An antibody Fv against a Polaromonas ferredoxin

The starting design is an antibody Fv that sets both its heavy and light chains against the ferredoxin subunit of a non-heme iron oxygenase from Polaromonas. All structures and binding outcomes here are computed predictions, and none comes from an experiment.

Target: MNNDWIKAAEVSEVESDGTFGVELGGQEICLYKLDDGIYATDGKCTHGDAYLAQGFIVEGSLIECPLHEGTFDIKTGAPTGAPCSVALKCHKVKVTDGVIYIHLDR

Starting design: VH: QVQLVQSGAEVKKPGASVKVSCKASGYTSDFYYMHWVRQAPGQGLEWMGEISLNSGKTNYNEKFKSRVTMTRDTSTSTVYMELSSLRSEDTAVYYCARSKLHTEPDLWGQGTTVTVSS VL: DIQMTQSPSSLSASVGDRVTITCRASQGIARLLAWYQQKPGKAPKLLIYSASRLKTGVPSRFSGSGSGTDFTFTISSLQPEDIATYYCQQYLGKPWTFGQGTKLEIK

Folding the sequences together gives this model.
């Protein structure tokens, strides 16, 4: 086995429409609480040295980079606004008994 | 609901060390960082460094790096800051503060007064 | 290190006045600026983060604006309980740095 599901946070610790940055296994991860669930991506913007946990969720499902204002789709990692052009890695998420687990996509 | 409770005031002589504790009264998850910030009498706030509750990894302000050690005890939800080779200018109130990764502190301890005098 | 310069160092105002405090960063910090209120003998209390976002529970008379290097903190109608020292703080880079503070007194 086994899957490497790593505890990342408790659901109650992430504000609705909010971000939560964590470091797990030497990787920086950003968690997002959207209307329909919890999502995870790599924590750094692919365009530059920016941390997505410092950004804003806009339009309910996009994360805006704090330094360059480019955007990504939180659910897919796809860049959705310039200057962002390289997708974020997304990580699988499961929630069990109010605890957020992620499977790091290396 | 989480409170950060710090150890009591300390009086020290120059050259001594001080170790200040900061205990979470409720559960603080492994995902947070603890920071130490000091404030000399009548002065502003000065960031000393941080410790990851998850990994124990530290990042110190270069000004203090040779004299400061931060540690954590996950079993008691307590972090410690030790400052060695104390000087009179180290007289200050020392605060612990909690943050998420890369974001501003969202919770502060009550402060610990350290007085360094001969 | 990113240096934060606050202005003014102190000010006196009457209840009901509009109060403005400014903060300037020595280099661009985007919107990564927080404002704190500190009352005597107490720890700092976060009022505003991301330059303009109110922390939950903070009265709406407090506001912030700015981006890049120039930031403004405003109390729209000063109340007696607003006597405190106010600090800005950048969190773009470590070491985190604070402005020197603005002591607010009521006439």

Binder residues carry H: or L: for the heavy or light chain, and target residues have no prefix. Numbering is sequential along each chain.

CDR-H3 occupies the middle of the site. H:K100 reaches F20 and the E13 backbone, H:L101 lies across G21, V22 and E28, and H:H102 sits among E28, Y51 and Q54. On one side, CDR-H1 meets E13, F20 and V22. On the other, the light chain covers Q54, F56 and L67, and L:R31 forms a salt bridge with E64. Each mutant is compared with the reference, the best design so far.

1. What does L:S50G + L:L92M do, where the serine rests on F56 and the leucine on L67? The mutant is predicted to bind better and becomes the reference. L:G50 only grazes F56, while L:M92 still meets L67. These contacts do not explain the gain, and neither edit can take the credit alone.

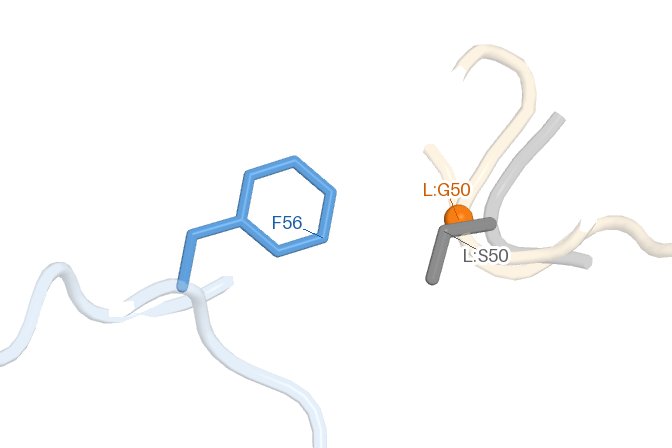
L:S50G beside F56, with the old side chain gray, the new one orange and target residues blue. In every panel, a dashed line is a polar contact in that particular model; the discussion ignores those that don't recur across predictions.

2. How does H:Y27K + H:L101F + H:T103Y + L:Y91E fare? H:Y27 touches E10 and E13, H:L101 covers G21, V22 and E28, H:T103 meets A53 and Q54, and L:Y91 brushes Q54. Computed binding goes down sharply. H:K27 has no lasting contact, H:F101 keeps the leucine's partners, and H:Y103 hydrogen-bonds to the A53 backbone but leaves Q54. L:E91 bonds to Q54 through its own backbone. Two added rings may crowd CDR-H3, though four edits obscure the cause.

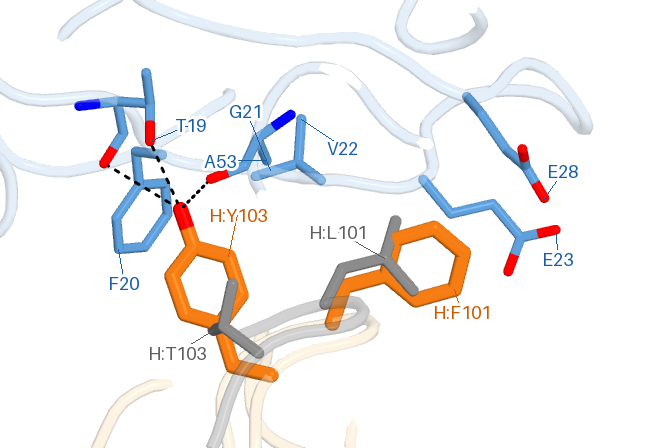
H:L101F and H:T103Y with G21, V22, E28 and A53.

3. What follows from H:P105I + L:G50S, when the proline has no steady partner and the glycine skims F56? The modelled interface is about as good, and the reference stays. L:S50 lies against F56 again, H:F31 gains A9 and F20, and L:M92 loses L67. The serine's closer contact seems to add little.

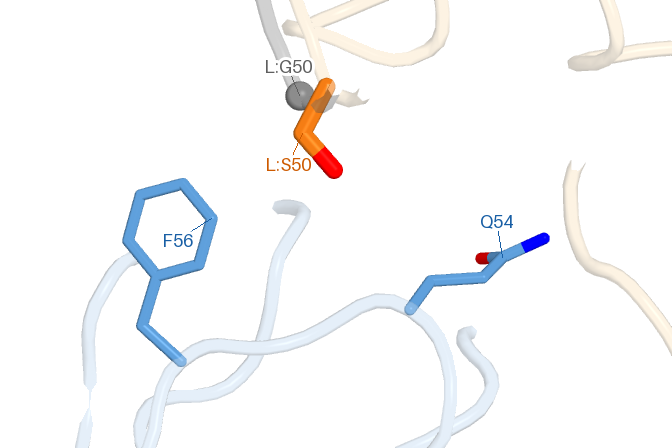
L:G50S near Q54 and F56.

4. L:L32 leans on Q54 and L:R53 on F56, so what happens with L:L32S + L:R53K? This mutant is inferior by the score. L:S32 hydrogen-bonds to Q54 and L:K53 keeps F56. Further hydrogen bonds appear elsewhere, but H:T103 parts from Q54. Polar contacts may be a poor substitute for nonpolar cover over this glutamine.

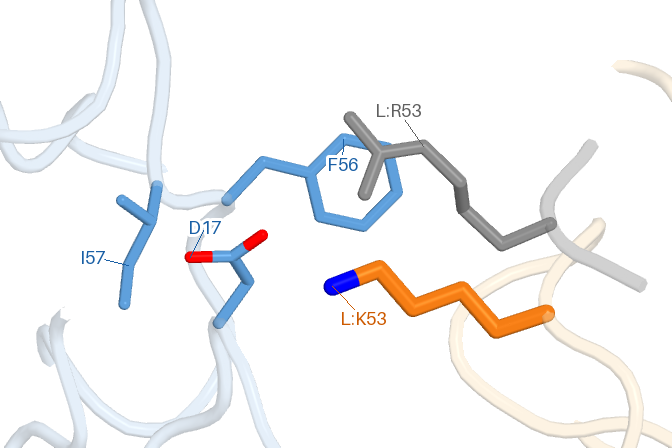
L:R53K with D17, F56 and I57.

5. Does L:K55R matter, given the lysine's salt bridge with E15? Computed binding holds level, and the edit is not kept. The arginine retains the charge but finds no stable partner, which suggests that this bridge contributes little.

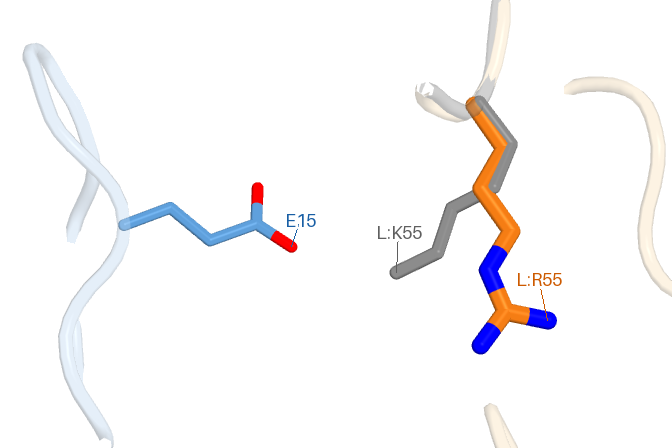
L:K55R and the target's E15.

6. What is the effect of H:S29Y + H:H102I? The serine lightly touches E13 and F20, while the histidine nestles among E28, Y51 and Q54 and hydrogen-bonds to E28. The modelled interface deteriorates. H:Y29 settles on nothing. H:I102 retains Y51 and Q54, including its backbone bond to Q54, but loses E28, and H:K100 loses its bond to E13. A likely cost is that isoleucine has no side-chain donor for the E28 carboxylate.

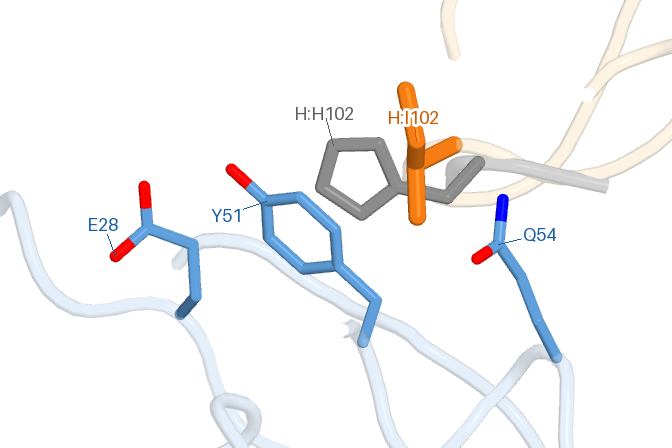
H:H102I among E28, Y51 and Q54.

7. How does L:L32Q + L:M92V compare, replacing side chains that lie against Q54 and L67 respectively? It is predicted to bind worse. L:Q32 stays on Q54 and bonds to its backbone, the shorter L:V92 no longer holds L67, and H:T103 again leaves Q54. A polar residue at L:32 may disturb the fit around Q54, although the valine could share the blame.

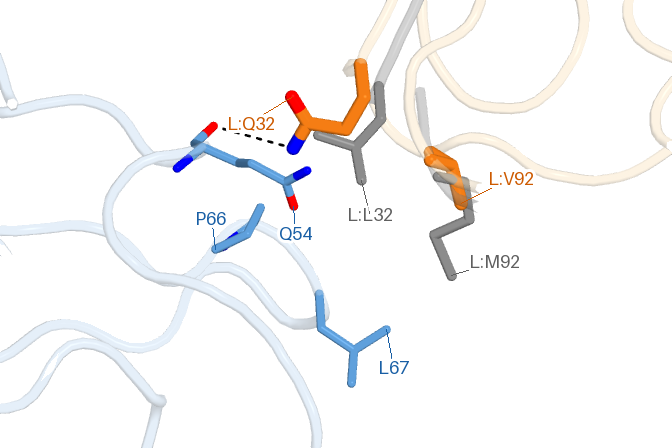
L:L32Q and L:M92V with Q54, P66 and L67.

8. What if L:R31S + L:G50R relocates an arginine? L:R31 rests on F56 and pairs with E64, whereas L:G50 hardly reaches F56. Computed binding goes down. L:R50 contacts Q54 and F56 and bonds to the backbones of A53 and G55, but L:S31 makes no steady contact. The E64 and E15 salt bridges disappear, as does the contact between H:T103 and Q54. The new bonds apparently fail to repay those losses.

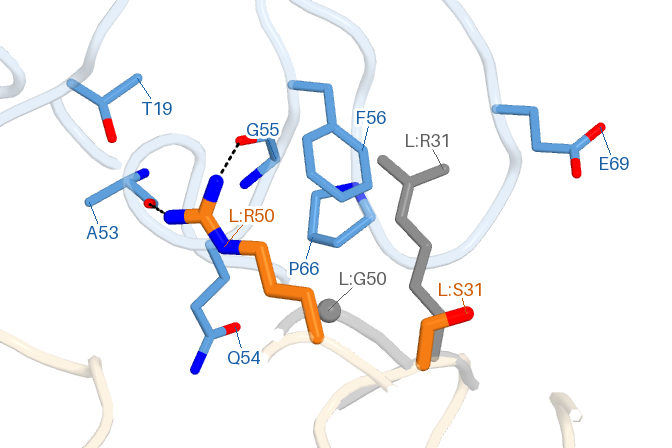
L:G50R and L:R31S with A53, Q54, G55, F56 and E69.

9. What comes of H:Y27L + H:Y32T? H:Y27 lies along E10 and E13, and H:Y32 touches E13 and F20, with a hydrogen bond to E13. The mutant is about equal by the score and is not carried forward. H:L27 just brushes E13 and H:T32 disengages, while H:T28 picks up E10 and H:L101 picks up E23. Either the tyrosines contribute little or the new contacts compensate.

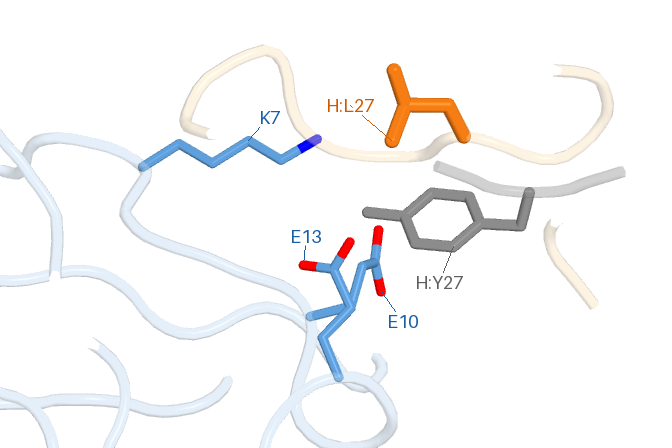
H:Y27L near K7, E10 and E13.

10. How does the target receive H:S29D + H:L101E, where the serine grazes E13 and F20 and the leucine spans G21, V22 and E28? The modelled interface deteriorates greatly. H:D29 has no stable contact. H:E101 touches V22 and bonds to the E23 backbone, but its negative charge sits close to E23 and E28. Repulsion from this acidic surface is the likeliest explanation.

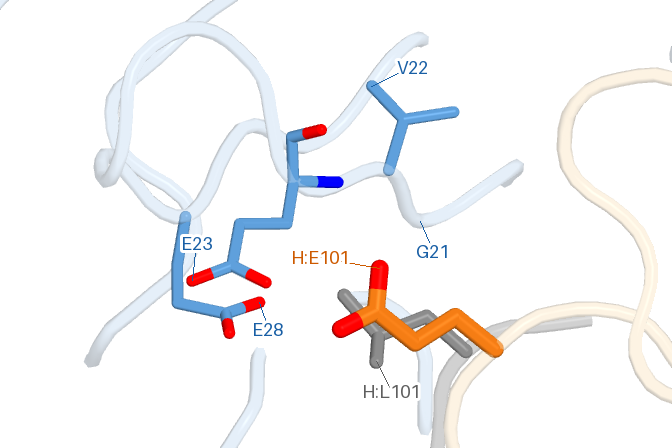
H:L101E with G21, V22, E23 and E28.

11. With H:T103 against A53 and Q54, and L:G50 at the fringe of F56, what does H:T103W + L:G50L bring? The mutant is predicted to bind worse. L:L50 presses on F56, while H:W103 bonds to the A53 backbone and gives up Q54, just as tyrosine did. A large ring may fit poorly beside Q54, but its effect cannot be separated from the leucine's.

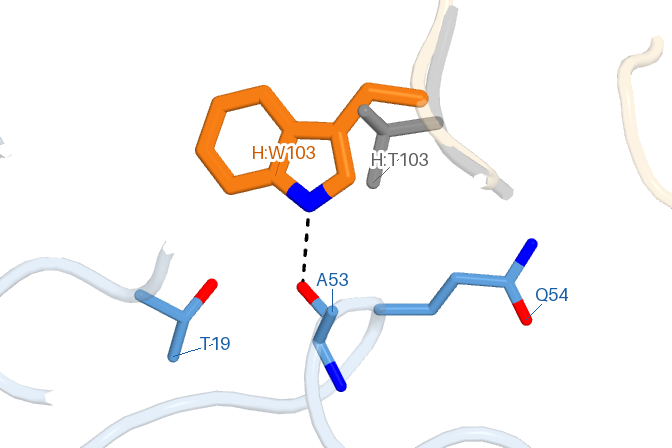
H:T103W near T19, A53 and Q54.

12. What happens under H:Y32P + H:L101F + L:L32P + L:R53P? H:Y32 meets E13 and F20, H:L101 covers G21, V22 and E28, L:L32 touches Q54, and L:R53 touches F56. The mutant is far inferior by the score. It cannot be placed reliably on the target, so there are no new contacts to interpret. Proline restricts the backbone and lacks an amide hydrogen, and three at once may distort the binding loops.

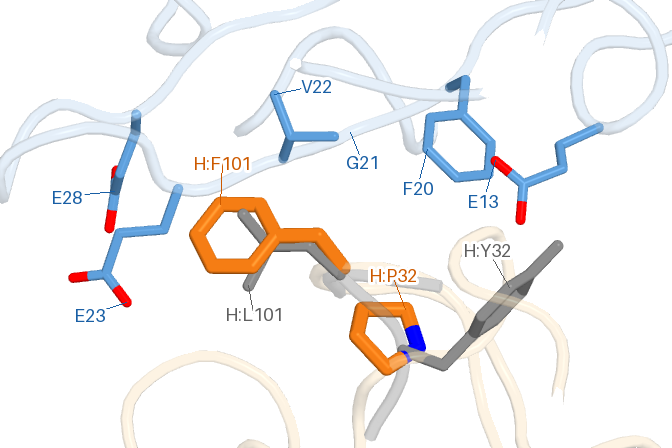
H:L101F and H:Y32P with E13, F20, V22 and E28.

13. What does H:T103I do alone, where threonine touches A53 and Q54? Computed binding goes up, and this mutant becomes the reference. H:I103 keeps Q54 without A53, and H:F31 gains contact with F20. Isoleucine is branched like threonine but has no hydroxyl, so it probably gives Q54 better nonpolar cover without the bulk of a ring.

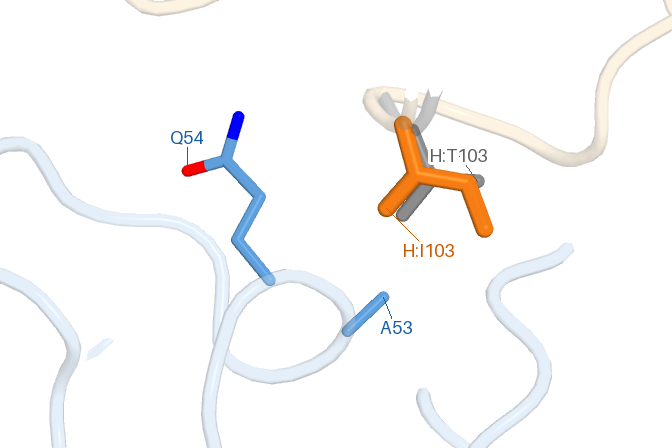
H:T103I beside A53 and Q54.

14. Does L:W96Y have an effect at a CDR-L3 position with no regular target contact? Predicted binding is essentially unchanged, and the tryptophan stays. The tyrosine does not engage the target either, so both rings seem acceptable here.

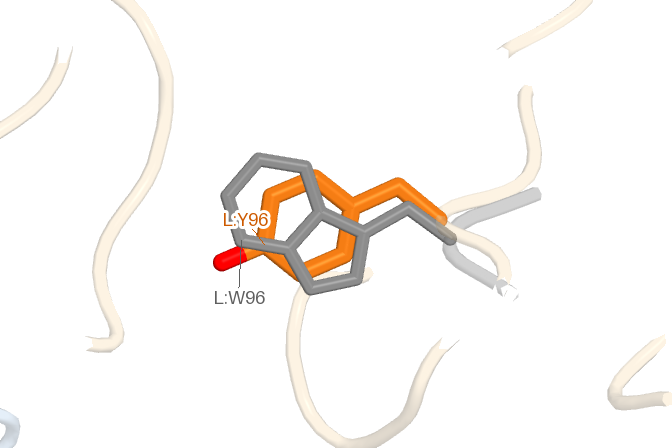
L:W96Y, with no target residue near enough to draw.

15. How does H:F31Q + H:N54I + H:S55N + L:G93F turn out? H:F31 sits against A8, A9, F20, V22 and L24, H:N54 skims E23, and the other two lack steady partners. The modelled interface improves, and all four edits enter the reference. H:Q31 keeps F20 and V22 and adds a hydrogen bond to the E23 backbone. H:I54 and H:N55 only brush E23, and L:F93 has no lasting contact. The amide's bond to the target strand is a plausible source of the gain, though it is not tested alone.

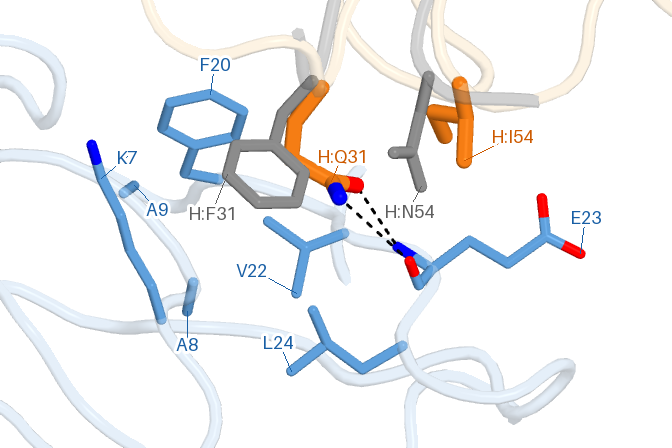
H:F31Q and H:N54I with A8, A9, F20, V22 and E23.

16. What about H:P105I by itself, given that this CDR-H3 proline has no firm hold on the target? The mutant is comparable by the score, and the reference stands. H:I105 is equally unengaged, while H:L101 trades E28 for E23 and H:Y32 eases away from E13. The position appears to matter little to the interface.

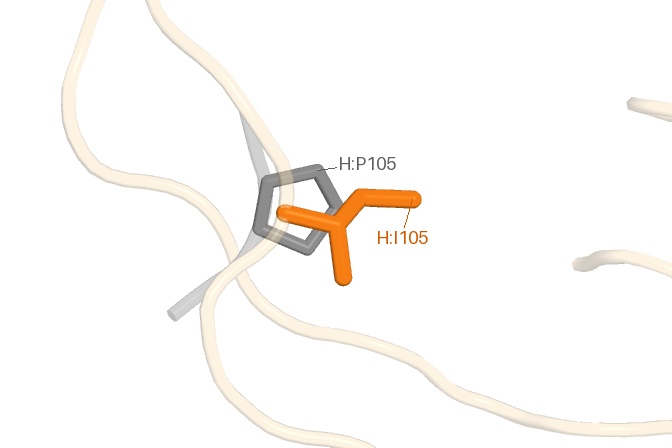
H:P105I, with no target residue within drawing range.

17. H:S29 now hydrogen-bonds to E13 through both backbone and side chain, so what does H:S29G change? Computed binding stays about the same, and the serine is retained. Glycine makes only glancing contact with E13. Those bonds may be worth little because water can satisfy the same groups.

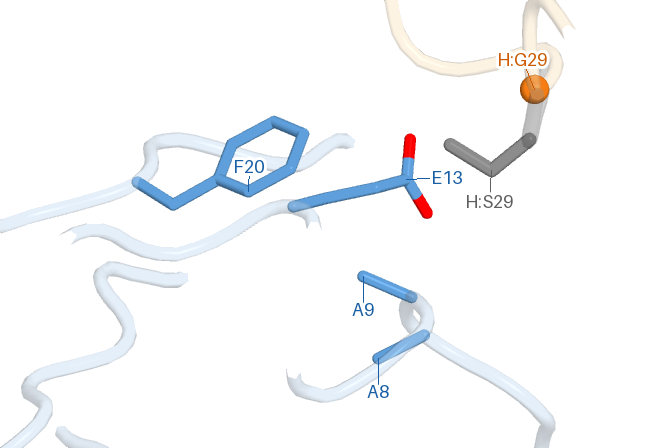
H:S29G near A8, A9, E13 and F20.

18. What results from H:Q31F + H:Y33F + H:I54N + L:G50S? H:Q31 touches F20 and V22 and bonds to the E23 backbone, H:Y33 and H:I54 graze E23, and L:G50 grazes F56. The mutant is predicted to bind worse. H:F31 spreads over K7, A8, A9, F20 and V22 without the backbone bond, H:F33 leaves E23, H:N54 still brushes it, and L:S50 rests on F56. H:L101 also loses E28, and the E15 bridge breaks. The result fits a useful role for the glutamine's bond without isolating it.

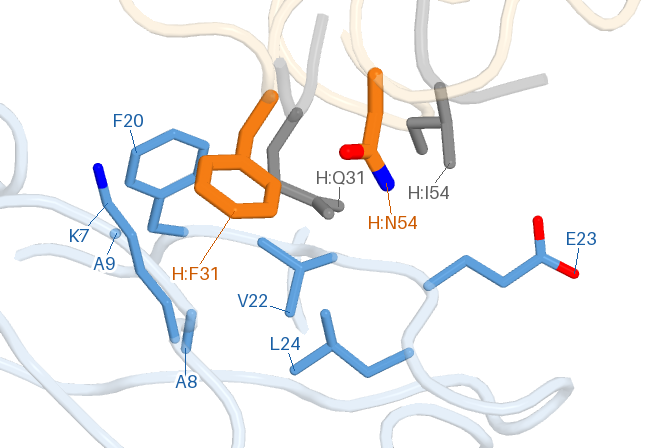
H:Q31F and H:I54N with K7, A8, A9, F20, V22 and E23.

The best design overall is mutant 15, which carries H:F31Q + H:N54I + H:S55N + H:T103I + L:S50G + L:L92M + L:G93F. It is predicted to bind far better than the starting design, and its interface is modelled with confidence.

Final design: VH: QVQLVQSGAEVKKPGASVKVSCKASGYTSDQYYMHWVRQAPGQGLEWMGEISLINGKTNYNEKFKSRVTMTRDTSTSTVYMELSSLRSEDTAVYYCARSKLHIEPDLWGQGTTVTVSS VL: DIQMTQSPSSLSASVGDRVTITCRASQGIARLLAWYQQKPGKAPKLLIYGASRLKTGVPSRFSGSGSGTDFTFTISSLQPEDIATYYCQQYMFKPWTFGQGTKLEIK

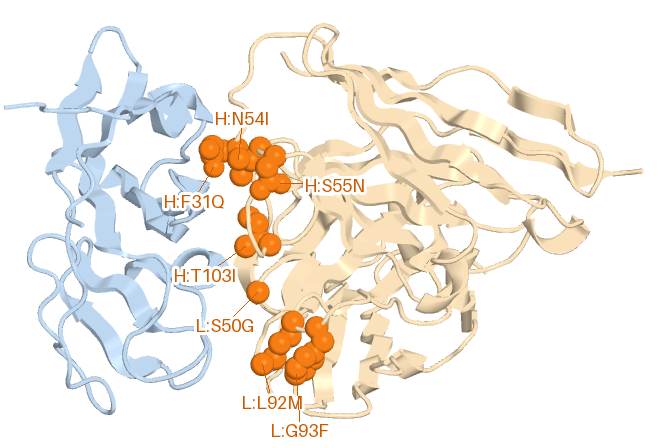
The final complex, with the target pale blue, the binder pale orange and side chains that differ from the start as orange spheres.

What does this target want from a binder? The predictions favor a CDR-H3 with leucine at H:101 over G21 and V22, a hydrogen-bonding histidine at H:102 facing E28, and a branched nonpolar residue at H:103 against Q54. Isoleucine at H:103 is the only gain traced to a single edit, so the other preferences are less certain.

Around that core, they favor glutamine at H:31 reaching the E23 backbone, leucine at L:32 covering Q54, arginine at L:31 lying on F56 and pairing with E64 and E69, and a small residue at L:50. The bonds from H:S29 and H:Y32 to E13, and the bridge from L:K55 to E15, appear more dispensable.

The predictions weigh against negative charge near E23 and E28, large rings at H:101 or H:103, polar replacements at L:32, and several prolines placed at contact positions. Extra hydrogen bonds do not rescue the modelled interface in any mutant where H:103 loses its contact with Q54.